# Editing a minibinder against an IS110 family transposase

The target is an IS110 family transposase from Actinomycetes, or possibly one domain of it.

Target sequence: MAMDRVIIGAVPHKLSVTIEARDSREILRATGRFGTDARSHRQLLQVARQWPERIWAVDGANGIGRPLTQRLLAEGERVLDVLAKLAARAGQGRP

Starting minibinder: MPKSLKEILEEMNNASSEEAKKIFDKYIDKLKKEIPKEEFEKFEASIKKEKVSPREALLALYAKIGASGGPYVLEVDEDGNLKLKKKSQ

Every structure and outcome here comes from computation, and no affinity has been measured.

## K6Y + A67K

The binder's Lys6, in helix 1, grazes the target's Glu26. Its Ala67, in helix 4, lies against the target's Gly9, Ile19 and Glu20, with a backbone hydrogen bond to Thr18. With K6Y + A67K on the binder, predicted binding is far down against the starting design.

The variant cannot be placed reliably on the target, and both edits are dropped. An alanine lying so close to the target's strands probably leaves no room for lysine, though the tyrosine may share the blame.

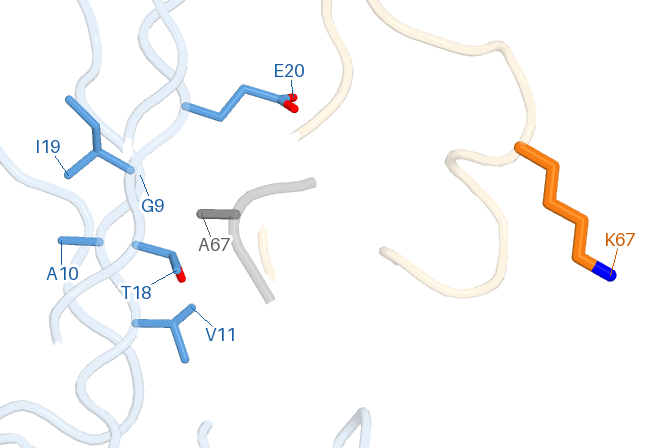
A67K laid onto the earlier pose near the target's Gly9, Thr18, Ile19 and Glu20, with the old side chain gray, the new one orange and target residues blue. In every panel, a dashed line is a polar contact in that particular model; some don't hold up in repeat predictions, and the text doesn't count them.

## E39S + Y62K

In helix 3, the binder's Glu39 forms a salt bridge with the target's Lys85, while in helix 4 its Tyr62 rests on the target's Arg22. What does E39S + Y62K do to this binder? It raises predicted affinity, and the variant becomes the running best.

Ser39 gives up the bridge and only brushes the target's Leu83. Lys62 still meets Arg22 and now pairs with the target's Glu26, which loses its bridge to the binder's Arg55. A lysine suits that acidic loop residue and may explain the gain, but the two edits are not tested separately.

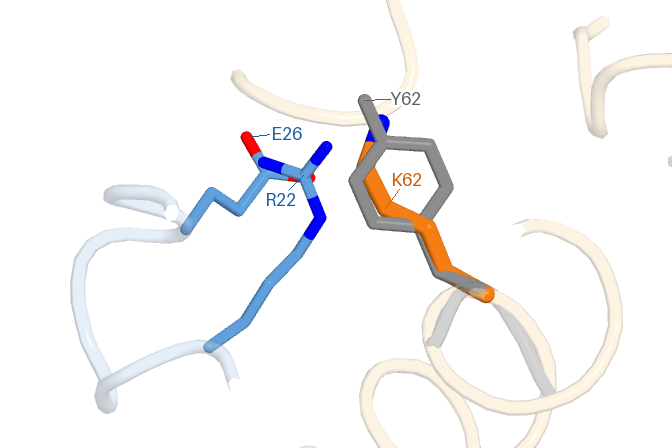
Y62K beside the target's Arg22 and Glu26.

## S68M

The binder's Ser68, in helix 4, sits just within reach of the target's Val11 and His13. Following S68M, the modelled complex is less stable, so serine stays.

Met68 does pack against Val11. The binder's neighboring Ala67 also meets Val11 but leaves the target's Glu20, so the larger side chain may be nudging this end of the helix out of its seat.

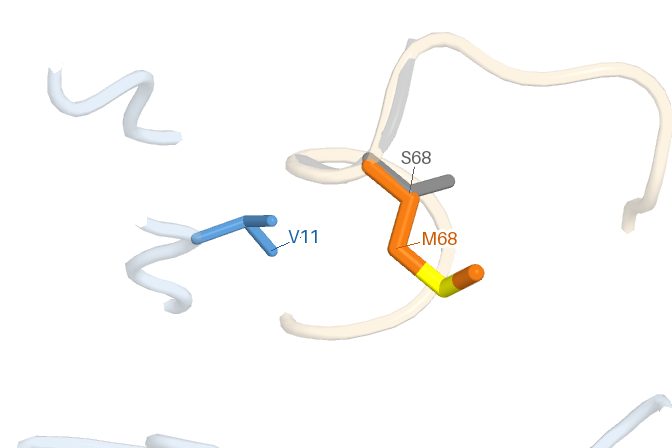
S68M beside the target's Val11.

## K6S + I47V

The binder's Lys6 makes only glancing contact with the target's Glu26, as does its Ile47, in helix 3, with the target's Leu80. Once K6S + I47V is made, the binder is expected to grip the target more tightly than the running best does. Both edits are carried forward.

Ser6 hydrogen-bonds to Glu26, while Val47 remains marginal at Leu80. A short hydroxyl side chain may engage the carboxylate more steadily than a long, mobile lysine, although a contribution from the valine cannot be excluded.

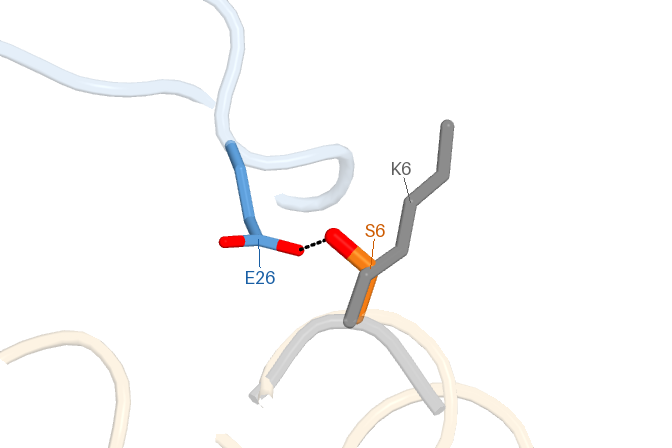
K6S beside the target's Glu26.

## A63T

The binder's Ala63, in helix 4, hardly reaches the target's strand residues Ile7, Gly9 and Glu20. If you make A63T, predicted binding goes up, and this variant takes over as the running best.

Thr63 packs on Ile7 and Glu20. Nearby, the binder's Ala60 gains contact with Ile7, and its Lys64 with the target's Ala57. Threonine's small branched side chain seems to fill a gap that alanine leaves, settling the helix against the strands.

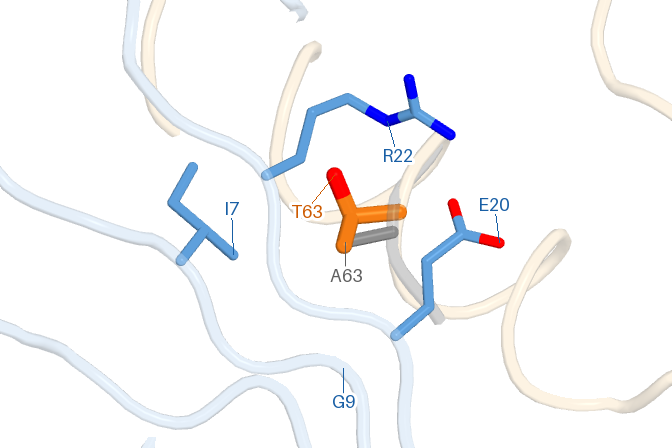
A63T among the target's Ile7, Gly9, Glu20 and Arg22.

## R55T

The binder's Arg55, in helix 4, hydrogen-bonds to the backbone of the target's Ser24. R55T sends predicted binding down relative to the running best and is not kept.

Thr55 makes no lasting contact, and the binder's Glu56 shifts its packing from the target's Ile7 to Arg5. Threonine is presumably too short to reach the loop that holds Ser24.

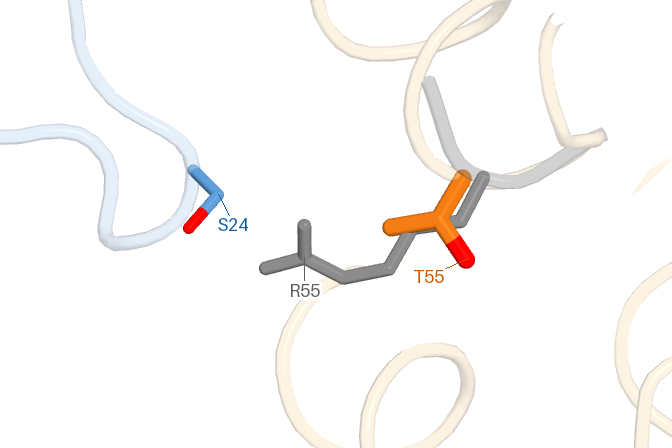
R55T near the target's Ser24.

## L9F

The binder's Leu9, in helix 1, leans on the target's Glu26. Here is what L9F does: it lowers computed affinity, so leucine remains.

Phe9 still lies against Glu26, but that glutamate loses its hydrogen bond to the binder's Ser6 and trades its salt bridge with Lys62 for one with Arg55. The ring appears to disturb a polar arrangement that leucine accommodates.

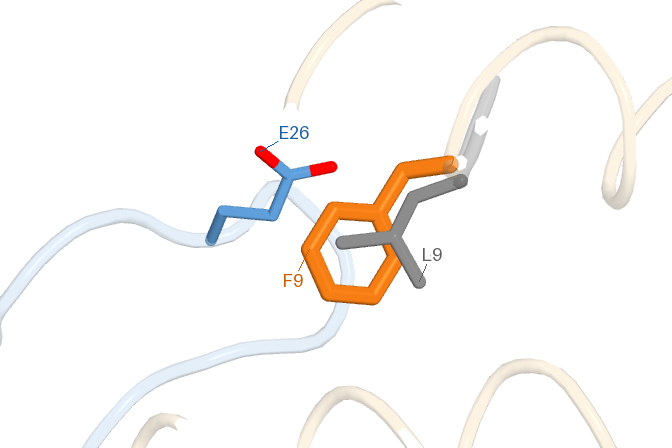
L9F beside the target's Glu26.

## F40V + S46W

Both positions are in the binder's helix 3. Phe40 skims the target's Leu83, while Ser46 sits against the target's Leu80 and Asp81 and hydrogen-bonds to the Asp81 backbone. After F40V + S46W, the complex is predicted to be much less stable, and neither edit is retained.

Val40 stays marginal. Trp46 spreads over the target's Val79, Leu80 and Asp81 without the hydrogen bond, and the binder's Glu50 stops packing on the target's Ile55 and Arg78. The indole may wedge the helix off this strand, though shrinking Phe40 could also loosen the binder's own fold.

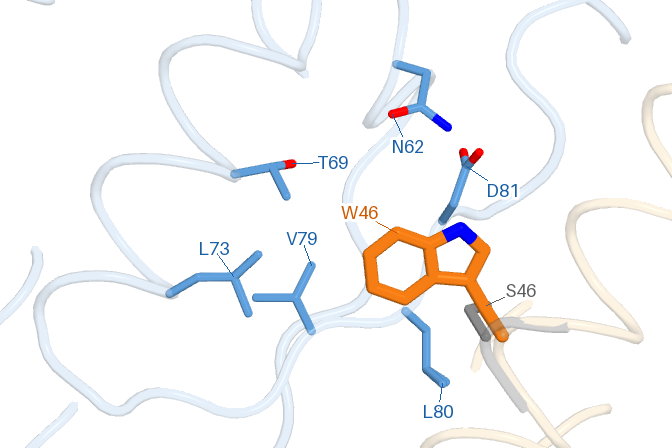
S46W with the target's Val79, Leu80, Asp81 and surrounding residues.

## K83Q

The binder's Lys83, in strand 2, has no consistent partner on the target. With K83Q made, the modelled binder holds the target more loosely than the running best does, so lysine stays.

Gln83 has no partner either, and the contacts do not explain the loss.

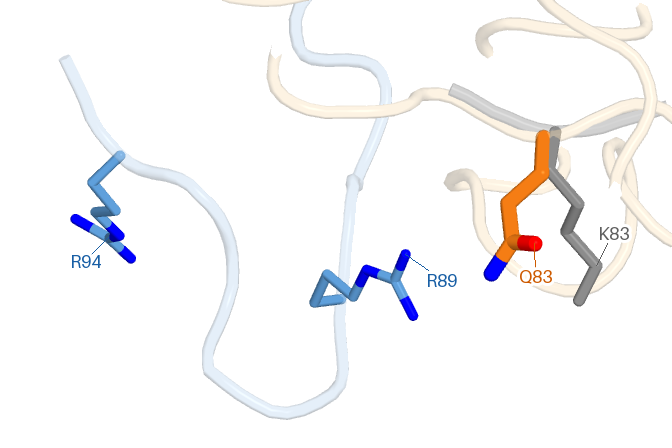
K83Q with the target's Arg89 and Arg94.

## L59R

The binder's Leu59, in helix 4, rests on the target's Ile7 and Ser24. Make L59R and predicted binding goes down, leaving the running best unchanged.

Arg59 keeps those contacts, hydrogen-bonds to the target's backbone at Arg5, Arg22 and Asp23, and forms a salt bridge with its Glu26. However, the binder's Ser6 lets go of Glu26, and its Glu56 of Ile7. The new bonds probably fail to repay those losses and the cost of stripping water from a charge beside Ile7.

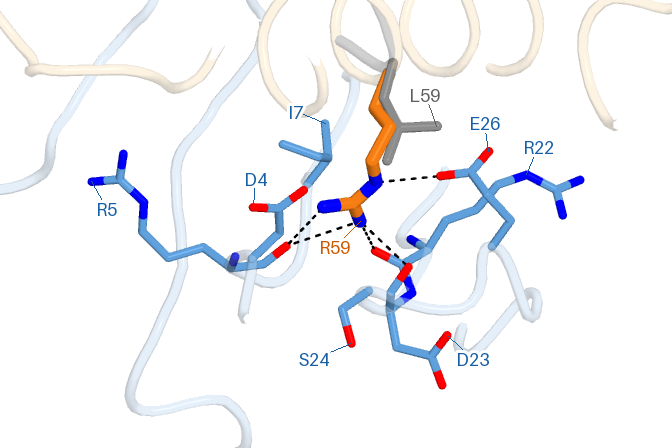
L59R among the target's Arg5, Ile7, Arg22, Asp23, Ser24 and Glu26.

## F43D

The binder's Phe43, in helix 3, covers the target's Val82 and Leu83. With F43D on the binder, predicted binding is far below the running best, and the edit is discarded.

Asp43 finds no stable contact, and the binder moves to a different pose, with its Ser6 at the target's Asp59 instead of Glu26. A carboxylate is a poor match for these hydrophobic side chains, and the ring probably anchors the original orientation.

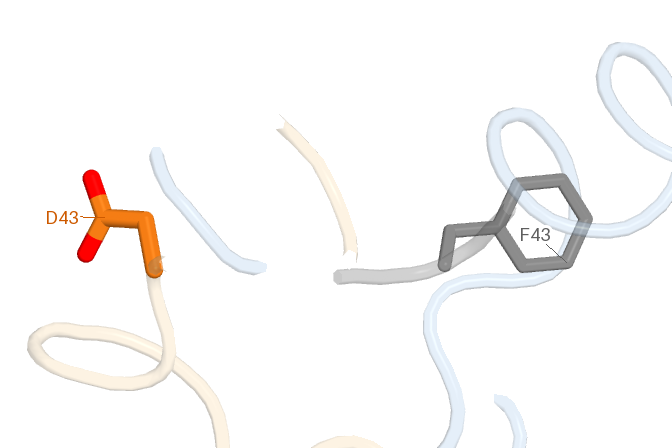
F43D with the old binder laid onto the new pose, where no target residue is close enough to be drawn.

## E56R

The binder's Glu56, in helix 4, forms a salt bridge with the target's Arg5 and touches its Ile7. As for what E56R does, it sharply lowers predicted affinity and is set aside.

No dependable pose emerges. Reversing the charge would put a bulky arginine against Arg5, most likely turning attraction into repulsion.

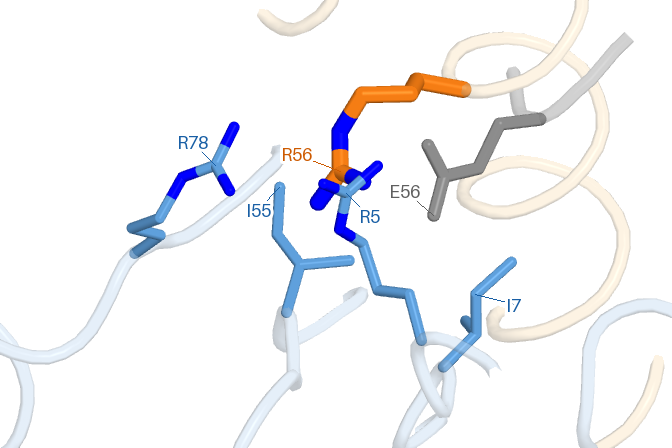
E56R laid onto the earlier pose near the target's Arg5, Ile7, Ile55 and Arg78.

## L9W + E50D

The binder's Leu9 contacts the target's Glu26. Its Glu50, in helix 3, lies against the target's Ile55, Arg78 and Leu80, holding Arg78 through both a salt bridge and a backbone hydrogen bond. Following L9W + E50D, the computed complex is far less stable, and both edits are dropped.

The variant has no trustworthy placement. Tryptophan may aggravate the disturbance seen with Phe9, and aspartate may be too short to serve Arg78 well, but their effects cannot be separated.

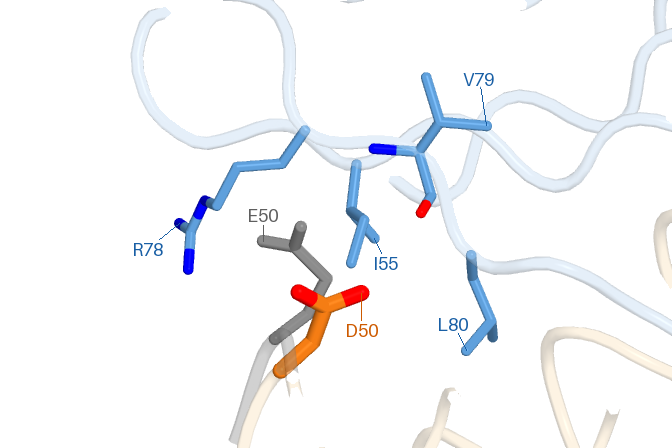
E50D with the target's Ile55, Arg78, Val79 and Leu80.

## T63S + L84D

The binder's Thr63 fits against the target's Ile7 and Glu20, and its Leu84, in strand 2, against Leu86 and Ala90 of a target helix. Once T63S + L84D is made, the predicted grip is much looser than that of the running best, which stands.

The pose shifts, with Ser63 scarcely reaching the target's strands and Asp84 making no persistent contact. Serine lacks threonine's methyl group and may reopen the gap seen with alanine, while aspartate brings charge to a hydrophobic patch. Either or both could be responsible.

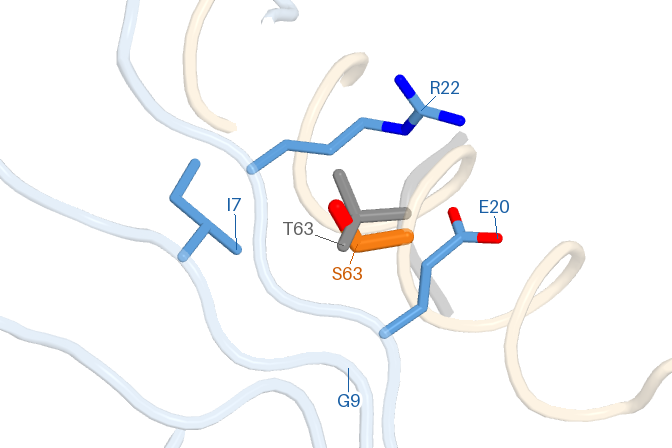
T63S among the target's Ile7, Gly9, Glu20 and Arg22.

## E56D

The binder's Glu56 pairs with the target's Arg5 while lying against its Ile7. If you make E56D, expected binding goes down, so glutamate is kept.

Asp56 preserves both interactions, but the binder's Leu59 loses the target's Ser24, and its Ala60 loses Ile7. The shorter side chain may pull helix 4 slightly askew to maintain the bridge. Taken with E56R, this suggests that both charge and length matter here.

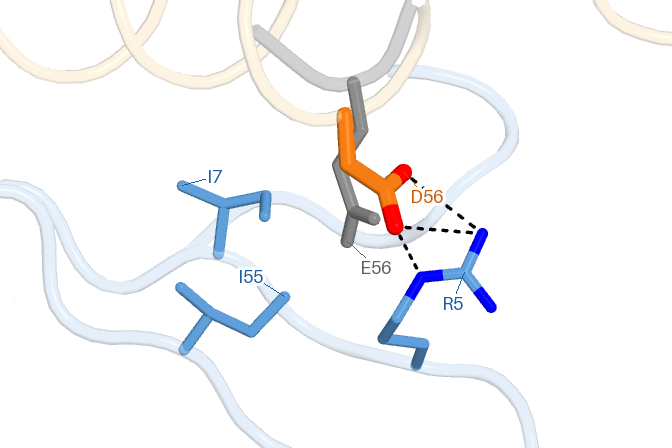
E56D with the target's Arg5, Ile7 and Ile55.

## K64N + I65M

In helix 4, the binder's Lys64 lies among the target's Val11, Ala57 and Val82, forms a salt bridge with its Asp59, and hydrogen-bonds to its backbone at Val82 and Leu83. The binder's Ile65 just brushes the target's Leu86. K64N + I65M takes predicted binding far down from the running best and is not adopted.

Asn64 hydrogen-bonds to the target's backbone at Ala10 and Ala57 instead, and the salt bridge is gone. Met65 remains peripheral. Losing the lysine's reach and charge is the likelier cause, though the methionine is not tested alone.

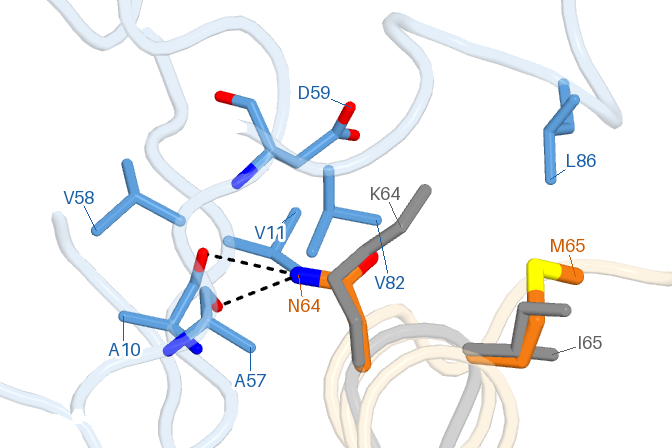
K64N + I65M with the target's Ala10, Val11, Ala57, Asp59, Val82 and Leu86.

## The resulting design

The overall best carries K6S + E39S + I47V + Y62K + A63T. It is predicted to bind far better than the starting design, and its interface is modelled with confidence.

Final sequence: MPKSLSEILEEMNNASSEEAKKIFDKYIDKLKKEIPKESFEKFEASVKKEKVSPREALLALKTKIGASGGPYVLEVDEDGNLKLKKKSQ

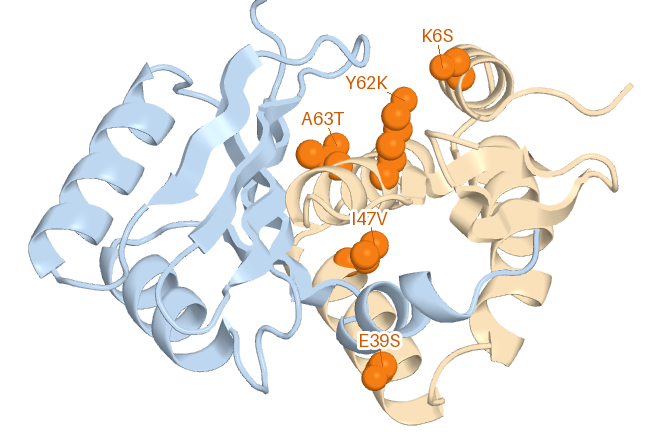
The whole final complex, with the target pale blue, the binder pale orange and side chains that differ from the start as orange spheres.

## What this target wants from a binder

The predictions favor a helix seated closely on the target's strands. On the binder's helix 4, that means leucine at 59 and threonine at 63 against the target's Ile7, with small residues at 67 and 68. They also favor hydrophobic cover, from binder Phe43 over the target's Val82 and Leu83 and probably from binder Leu84 over its Leu86 and Ala90.

The favored polar contacts depend on reach as well as charge. Binder Glu56 pairs with target Arg5, and binder Arg55 reaches the target's Ser24 backbone. Evidence from paired edits also supports binder Lys64 at target Asp59, binder Glu50 at target Arg78, binder Ser46 at the target's Asp81 backbone, and binder Ser6 and Lys62 around target Glu26.

The predictions argue against aromatic bulk at binder position 9 and probably 46, positive charge at 56 or 59, acids facing the hydrophobic patches, and shortening the side chains that span to polar partners. Added contacts tend not to help when they displace the ones already holding the binder in place.